# Mutating a nanobody against dsat_0974

The target is the bacterial putative regulatory protein dsat_0974.

Target sequence: MSKQGLLNVGFGNYVISSRVVAIVTPTSSPMKRLREDAKADGRLIDATQGRKTRSIVITDSGHVVLSAIQAETISQRFGLDGEETA

Starting nanobody, numbered sequentially along the chain: EVQLVESGGGLVQPGGSLRLSCAASGRFSSLNVMAWYRQAPGKGRELVAGIIVGVLINYADSVKGRFTISRDNAKNTLYLQMNSLRPEDTAVYYCAAQERVRYISPASLLEAMDYWGQGTLVTVSS

Modelled complex:
């Protein structure tokens, strides 16, 4: 967690942690439109290997990464293990 | 119009380390997918690691935790740091690149590589 660098999104795929803007669930209408727009623009990266999308990682480059890992799990990996630093 | 030249291969003992470099000439900033592949004697070429659009990294299961791919845009160079080397890592390692991201899965991107280097031999003697 606090060891920054890479956020595991499944199946050997990692997102560079410093490039992450948001981690969201895929179920809302705005997220559905976001996915379709990203796909049309070539900014969609499907890291699910055909499994059900459980989370979406948005990067500062505007890319949208689909993951089969639950959004809560990815969020915990990214930054929710309880502020150990002073 | 883009040329890729690998370097850094050599003979190393098991447990050792090597750092491969891939220098790109031409339009480095337009290379949206870059990757390292390897081909062992008598085997097909396989993906080792890739960087996709500067934000997503893929590692083959066999190298995860031992190899690190990185990209230095200021030096127009792709790197592969290889640690804890094993005899099964012996192969010719190739740098590859693609300008366009038309596919939405890492596997599909790897099938569309436009540019390949000549390869650099890594030998890990047991």
């Amino acid at each position: 967690m606090s060891k920054q660098g890479l956020l595991n999104v499944g199946f050997g795929n990692y997102v560079i942690s410093s490039r992450v803007v948001a981690i969201v669930t895929p179920t809302s209408s705005p997220m559905k439109r976001l996915r379709e727009d990203a796909k049309a623009d070539g900014r969609l990266i499907d890291a699910t290997q055909g499994r059900k999308t459980r989370s979406i990682v948005i990067t500062d480059s505007g890319h949208v990464v689909l993951s089969a890992i639950q959004a809560e799990t990815i969020s915990q990996r990214f930054g929710l293990d309880g502020e150990e630093t002073a | 119009e883009v040329q890729l030249v690998e370097s850094g291969g050599g003979l190393v003992q098991p447990g050792g380390s090597l750092r491969l470099s891939c220098a790109a000439s031409g339009r480095f900033s337009s290379l949206n997918v870059m990757a390292w592949y390897r081909q062992a004697p008598g085997k097909g070429r396989e993906l080792v690691a890739g960087i996709i659009v500067g934000v997503l990294i893929n590692y083959a299961d066999s190298v995860k935790g031992r190899f690190t791919i990185s990209r230095d845009n200021a030096k127009n160079t792709l790197y592969l740091q290889m640690n804890s080397l094993r005899p099964e890592d012996t192969a010719v390692y190739y740098c590859a690149a693609q300008e366009r991201v038309r596919y939405i899965s890492p596997a599909s991107l790897l099938e569309a590589m436009d540019y390949w280097g000549q390869g650099t031999l890594v030998t890990v003697s047991s």

All structures here are computed, and the effect of each mutation is inferred from the predicted interface rather than measured.

## 1. N58G

With N58G, predicted binding comes out far weaker than for the starting nanobody, which stays the working design. N58 sits in CDR2 and hydrogen bonds to target N13. With glycine there, the nanobody has no convincing placement on the target. Glycine removes the amide and loosens the backbone, and either could account for the loss.

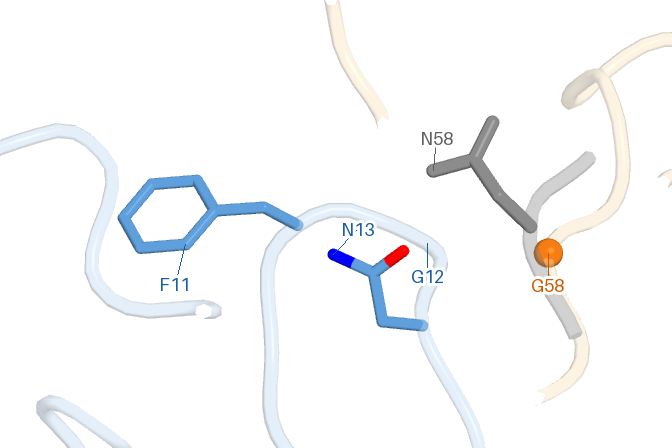
N58G near target F11, G12 and N13, with the old side chain in gray, the new residue in orange and the target's residues in blue. These views use one predicted model apiece and draw its polar contacts as dashes; only those that persist from model to model count as bonds in the text.

## 2. V101L

Judged against the working design, the V101L variant's modelled hold is neither firmer nor looser. This CDR3 valine only grazes target G42, and leucine does the same. The extra carbon apparently finds nothing useful to pack against, and valine stays.

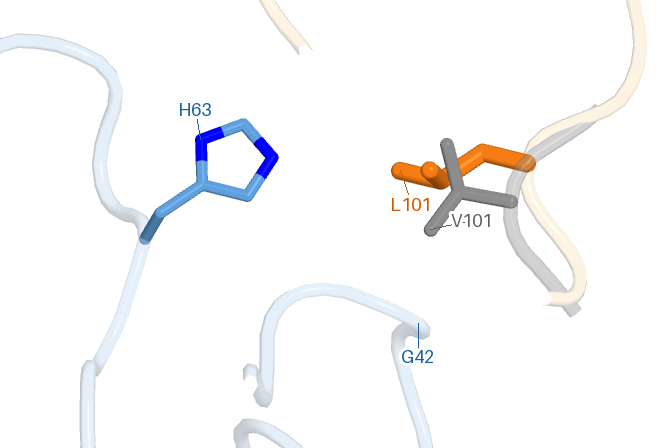
V101L with target G42 and H63.

## 3. I57W

Set beside the working design, the I57W variant is predicted to bind far more weakly. I57, in CDR2, makes a main-chain hydrogen bond with the backbone of target Y14 and rests against I16 on the same target strand. The tryptophan design cannot be placed reliably. An indole may simply not fit while the two backbones stay close enough to pair.

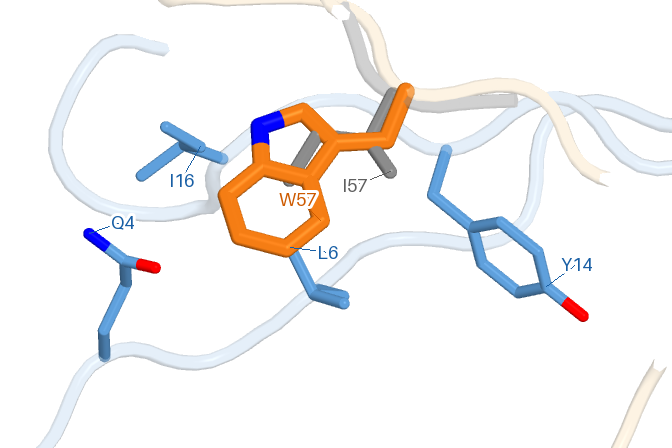
I57W with target L6, Y14 and I16.

## 4. I57H

Predicted affinity for I57H is badly compromised. The backbone pairing with target Y14 and the contact with target I16 again give way to an uncertain complex. Histidine is smaller than tryptophan, so bulk alone is an unlikely explanation. Both are flat rings with polar nitrogen, which suggests that this spot prefers a branched aliphatic side chain. I57 is kept.

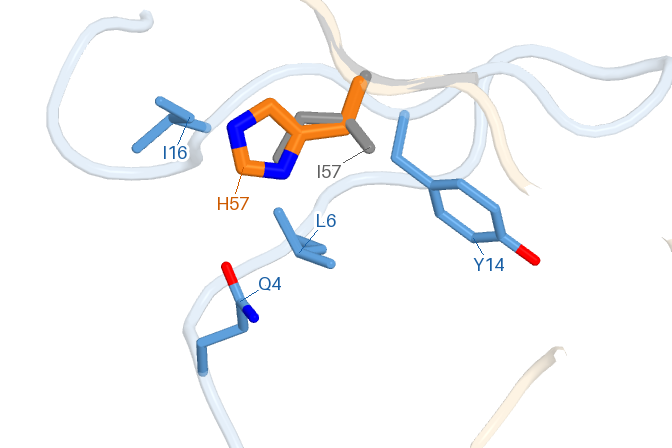
I57H beside target L6, Y14 and I16.

## 5. S105D

It would seem that S105D leaves computed affinity higher, and it enters the working design. Serine at this CDR3 position only brushes target D46, and so does aspartate. The contacts do not explain the gain, and two neighboring carboxylates would not ordinarily be expected to help.

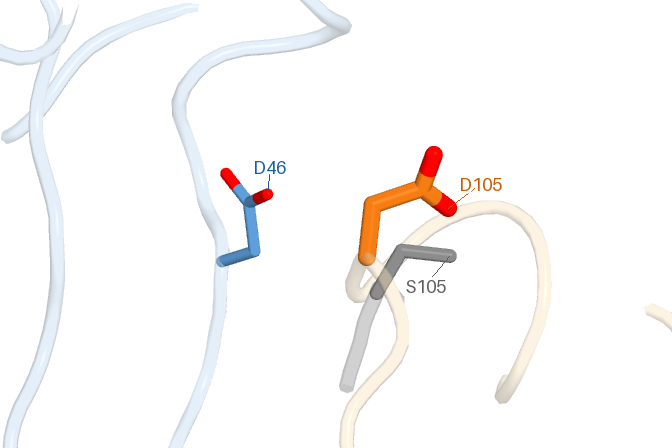
S105D beside target D46.

## 6. N58L

What N58L does, basically, is cut predicted binding sharply. In the working design, which now carries D105, N58 hydrogen bonds to target N13 and to the backbone of the target loop at F11 and G12. Leucine is about the same size, but its side chain can make none of these bonds, and no well-defined complex emerges. Taken with the glycine result, this points to the amide itself as what matters.

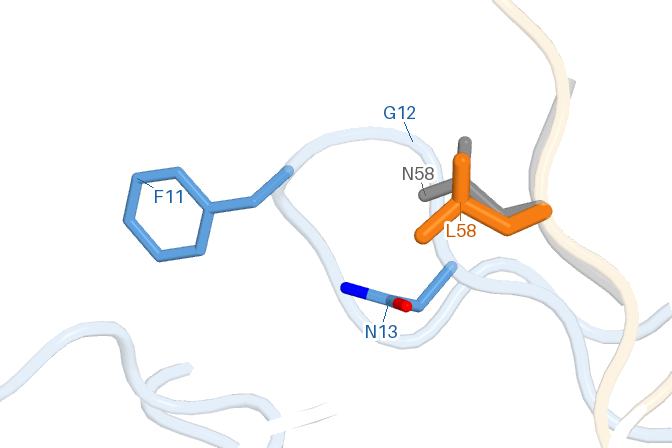
N58L with target F11, G12 and N13.

## 7. P106E

With P106E, modelled binding comes out much weaker than for the working design. P106, in CDR3, nestles against target N13, I45 and A47, whereas the glutamate design has no dependable binding geometry. A compact ring that restrains the loop has become a long, charged side chain, probably a poor match for this largely nonpolar patch.

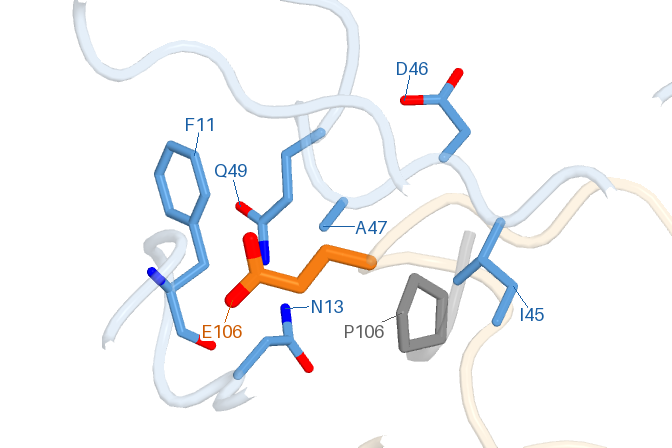
P106E with target N13, I45, A47 and Q49.

## 8. P106D

Against the working design, the P106D variant's predicted hold is looser, though the drop is smaller than with glutamate. Aspartate lies against target Q49, having given up proline's contacts with target N13, I45 and A47. The new contact seems a poor trade. Both acids may suffer from losing the ring's packing and rigidity, and proline stays.

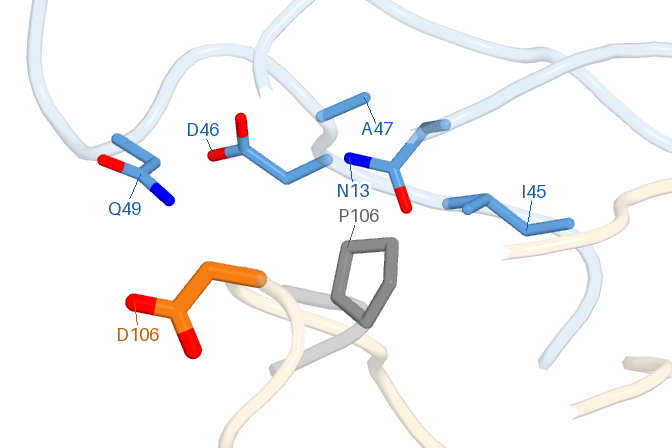
P106D among target N13, I45, A47 and Q49.

## 9. R102L

The R102L variant is expected to bind far more weakly than the working design. R102, in CDR3, makes only glancing contact with target L44, yet with leucine the nanobody's position becomes uncertain. So little contact cannot explain so large an effect. Arginine might support the loop's shape or contribute through its charge, but that is conjecture.

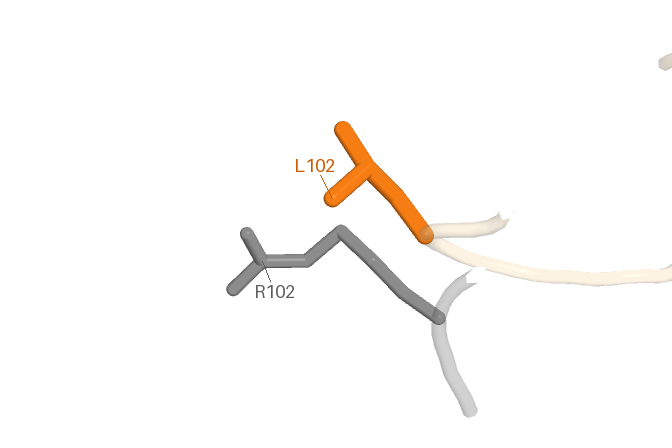
R102L, with no target residue close enough to be drawn.

## 10. L56Y

For L56Y, computed affinity is severely compromised. L56, in CDR2, packs against target N13, I45 and V65, bridging strand residues that lie far apart in sequence. The tyrosine design yields no trustworthy complex. Its ring is probably too large for the site, and its hydroxyl may end up against nonpolar surface without a partner.

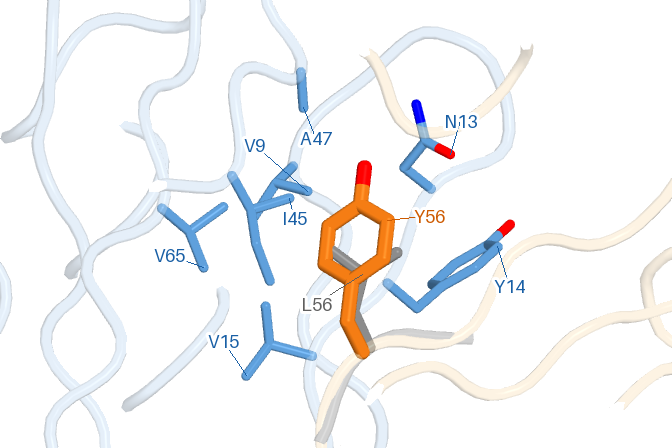
L56Y with target N13, V15, I45 and V65.

## 11. V55Y

V55Y appears to leave predicted affinity far lower. V55, also in CDR2, pairs its backbone with that of target I16 and packs against target R19 and T59. With tyrosine, the nanobody finds no settled position. Backbone pairing fixes where a side chain points, so a large ring may have no way to escape crowding without disturbing the pairing.

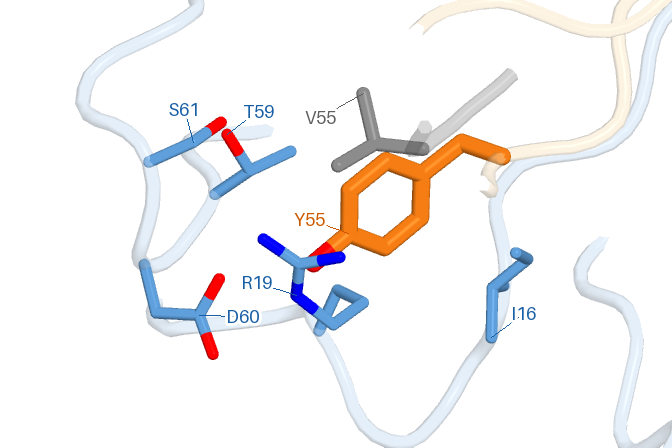
V55Y with target I16, R19 and T59.

## 12. L56F

In essence, L56F reduces modelled binding, though less drastically than L56Y. Phenylalanine keeps leucine's contacts with target N13, I45 and V65 and also reaches target A47, so touching more of the target need not mean fitting it better. The two aromatic designs suggest that the ring carries one cost and the hydroxyl another. L56 is retained.

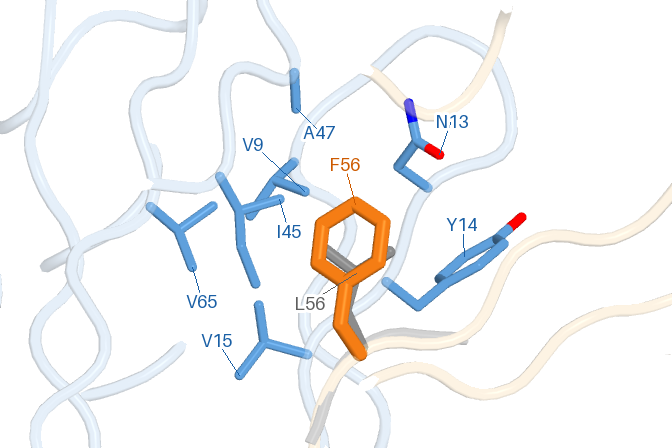
L56F among target N13, I45, A47 and V65.

## 13. R102I

With R102I, computed binding comes out far weaker than for the working design. Arginine's marginal contact with target L44 gives way, as it does with leucine, to a poorly defined complex. The contacts again offer no explanation, but two aliphatic replacements faring alike suggest that arginine's charge, polarity or length matters.

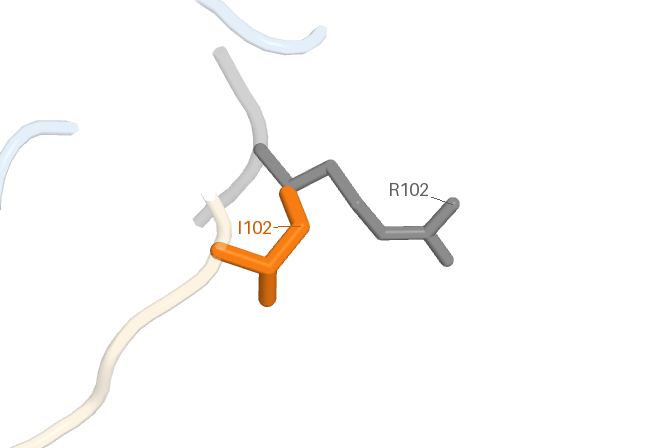
R102I, with no target residue near enough to show.

## 14. I52W

Compared with the working design, the I52W variant has a looser predicted hold. I52, in CDR2, just skims target I45, while tryptophan makes no consistent contact with the target. The effect also reaches CDR3, where P106 loses its packing against target N13 and I45. The indole plausibly nudges that loop out of position, so a residue with little contact of its own can still matter. Isoleucine stays.

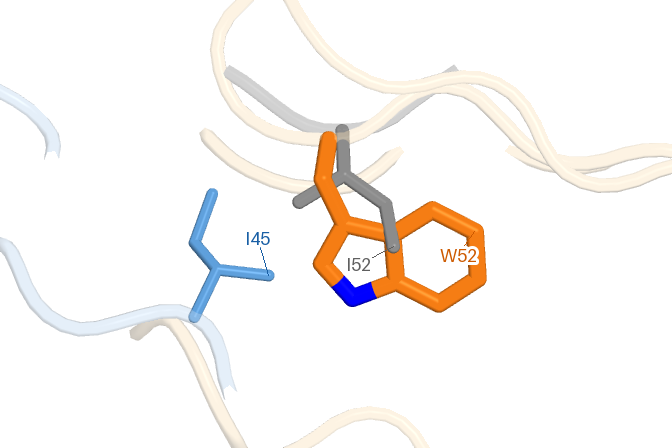
I52W beside target I45.

## 15. V55D

The V55D variant is predicted to bind much more weakly than the working design. Valine's backbone bond to target I16 and its packing against target R19 and T59 give way to an unreliable placement. One might expect a salt bridge to that arginine, but the cost of partly burying a carboxylate may outweigh it. Together with tyrosine, this argues for a small nonpolar side chain.

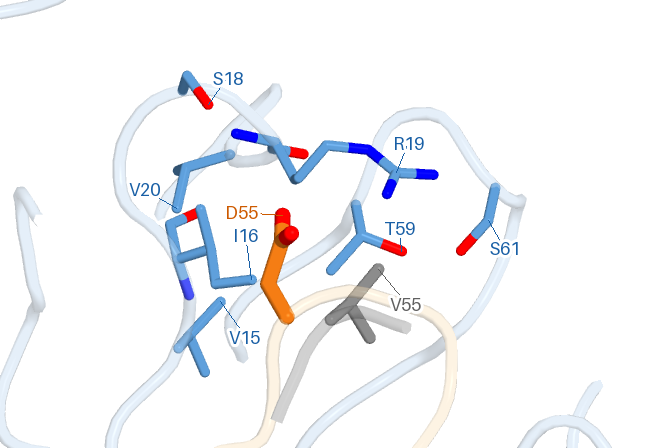
V55D with target I16, R19, T59 and S61.

## 16. L56R

Expected affinity for L56R is heavily compromised. Where leucine sits against target N13, I45 and V65, arginine gives no credible bound arrangement. It likely brings too much length, and an uncompensated charge, to a mostly hydrophobic site. Every replacement tried here is larger than leucine, and none matches it.

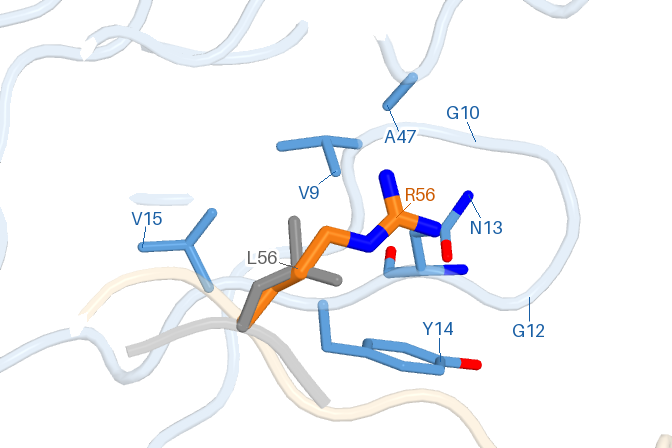
L56R with target V9, N13, V15 and A47.

## 17. D105H

It would seem that D105H leaves predicted affinity about where it was, so D105 stays. Histidine packs against target D46, which aspartate only brushes, but the closer contact brings no evident benefit. Since such different side chains do about equally well, the earlier gain over serine probably does not require a negative charge.

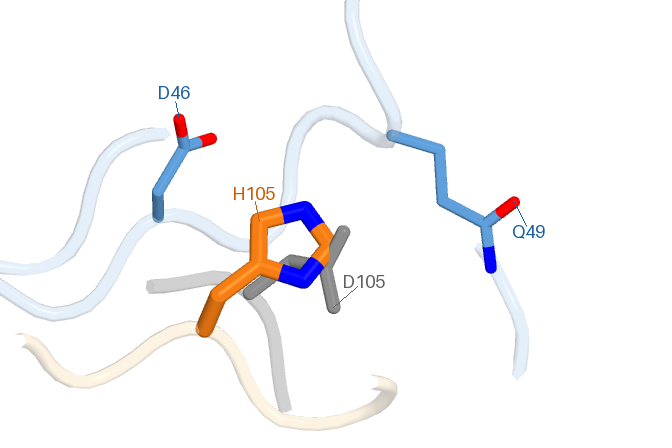
D105H with target D46 and Q49.

## 18. Y103A

What Y103A does is boost predicted binding greatly, and it joins S105D in the working design. Y103, in CDR3, lies against target K39, L44 and D46 and hydrogen bonds to that aspartate, while alanine keeps no persistent contact with the target. Lost contacts do not explain a gain. Perhaps accommodating the tyrosine strains the loop, and removing the ring lets the nanobody's neighboring I104 pair more comfortably with the target.

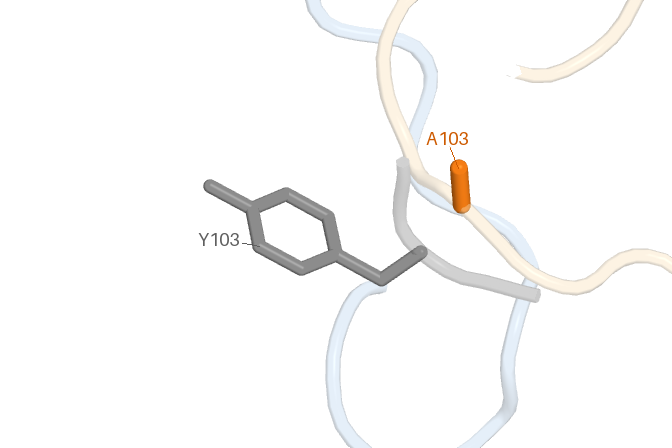
Y103A, with no target residue close enough to be drawn.

## The resulting design

The best design overall carries Y103A and S105D, and is predicted to bind far better than the starting nanobody.

Final sequence: EVQLVESGGGLVQPGGSLRLSCAASGRFSSLNVMAWYRQAPGKGRELVAGIIVGVLINYADSVKGRFTISRDNAKNTLYLQMNSLRPEDTAVYYCAAQERVRAIDPASLLEAMDYWGQGTLVTVSS

Its interface is modelled with confidence. In CDR2, V55, I57 and Y59 pair backbone to backbone with target I16, Y14 and G12, respectively. Nearby, the nanobody's V53 rests on target H63, and its G54 backbone hydrogen bonds to target R19. Target Y14 is contacted by both Y59 and framework K64 of the nanobody, the latter adding a hydrogen bond. In CDR3, I104 packs against target L44 and D46 and pairs with the backbone of D46.

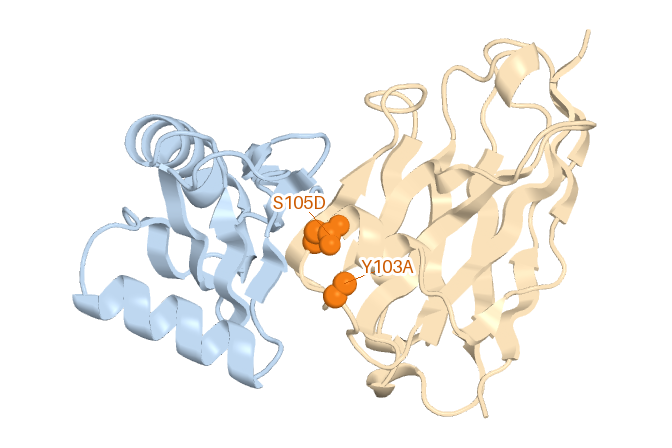
The final complex, with the target in pale blue, the nanobody in pale orange and the side chains changed by Y103A and S105D as orange spheres.

## What this target wants from a binder

The predictions favor a binder that pairs with the target's backbone through both CDR2 and CDR3. In CDR2, that means small, nonpolar V55, aliphatic L56 and I57, and the hydrogen-bonding amide of N58. In CDR3, they favor proline at 106, against target N13, I45 and A47, and arginine over aliphatic residues at 102. The binder's V53, G54, Y59, K64 and I104 also carry contacts, but their preferences are untested.

The room for predicted improvement lies on either side of binder I104, with alanine at 103 and aspartate at 105, where histidine does about as well. Position 101 accepts valine or leucine. The predictions disfavor aromatic rings at binder positions 52, 55, 56 and 57, tyrosine at 103, acids at 55 and 106, arginine at 56, and loss of the amide at 58.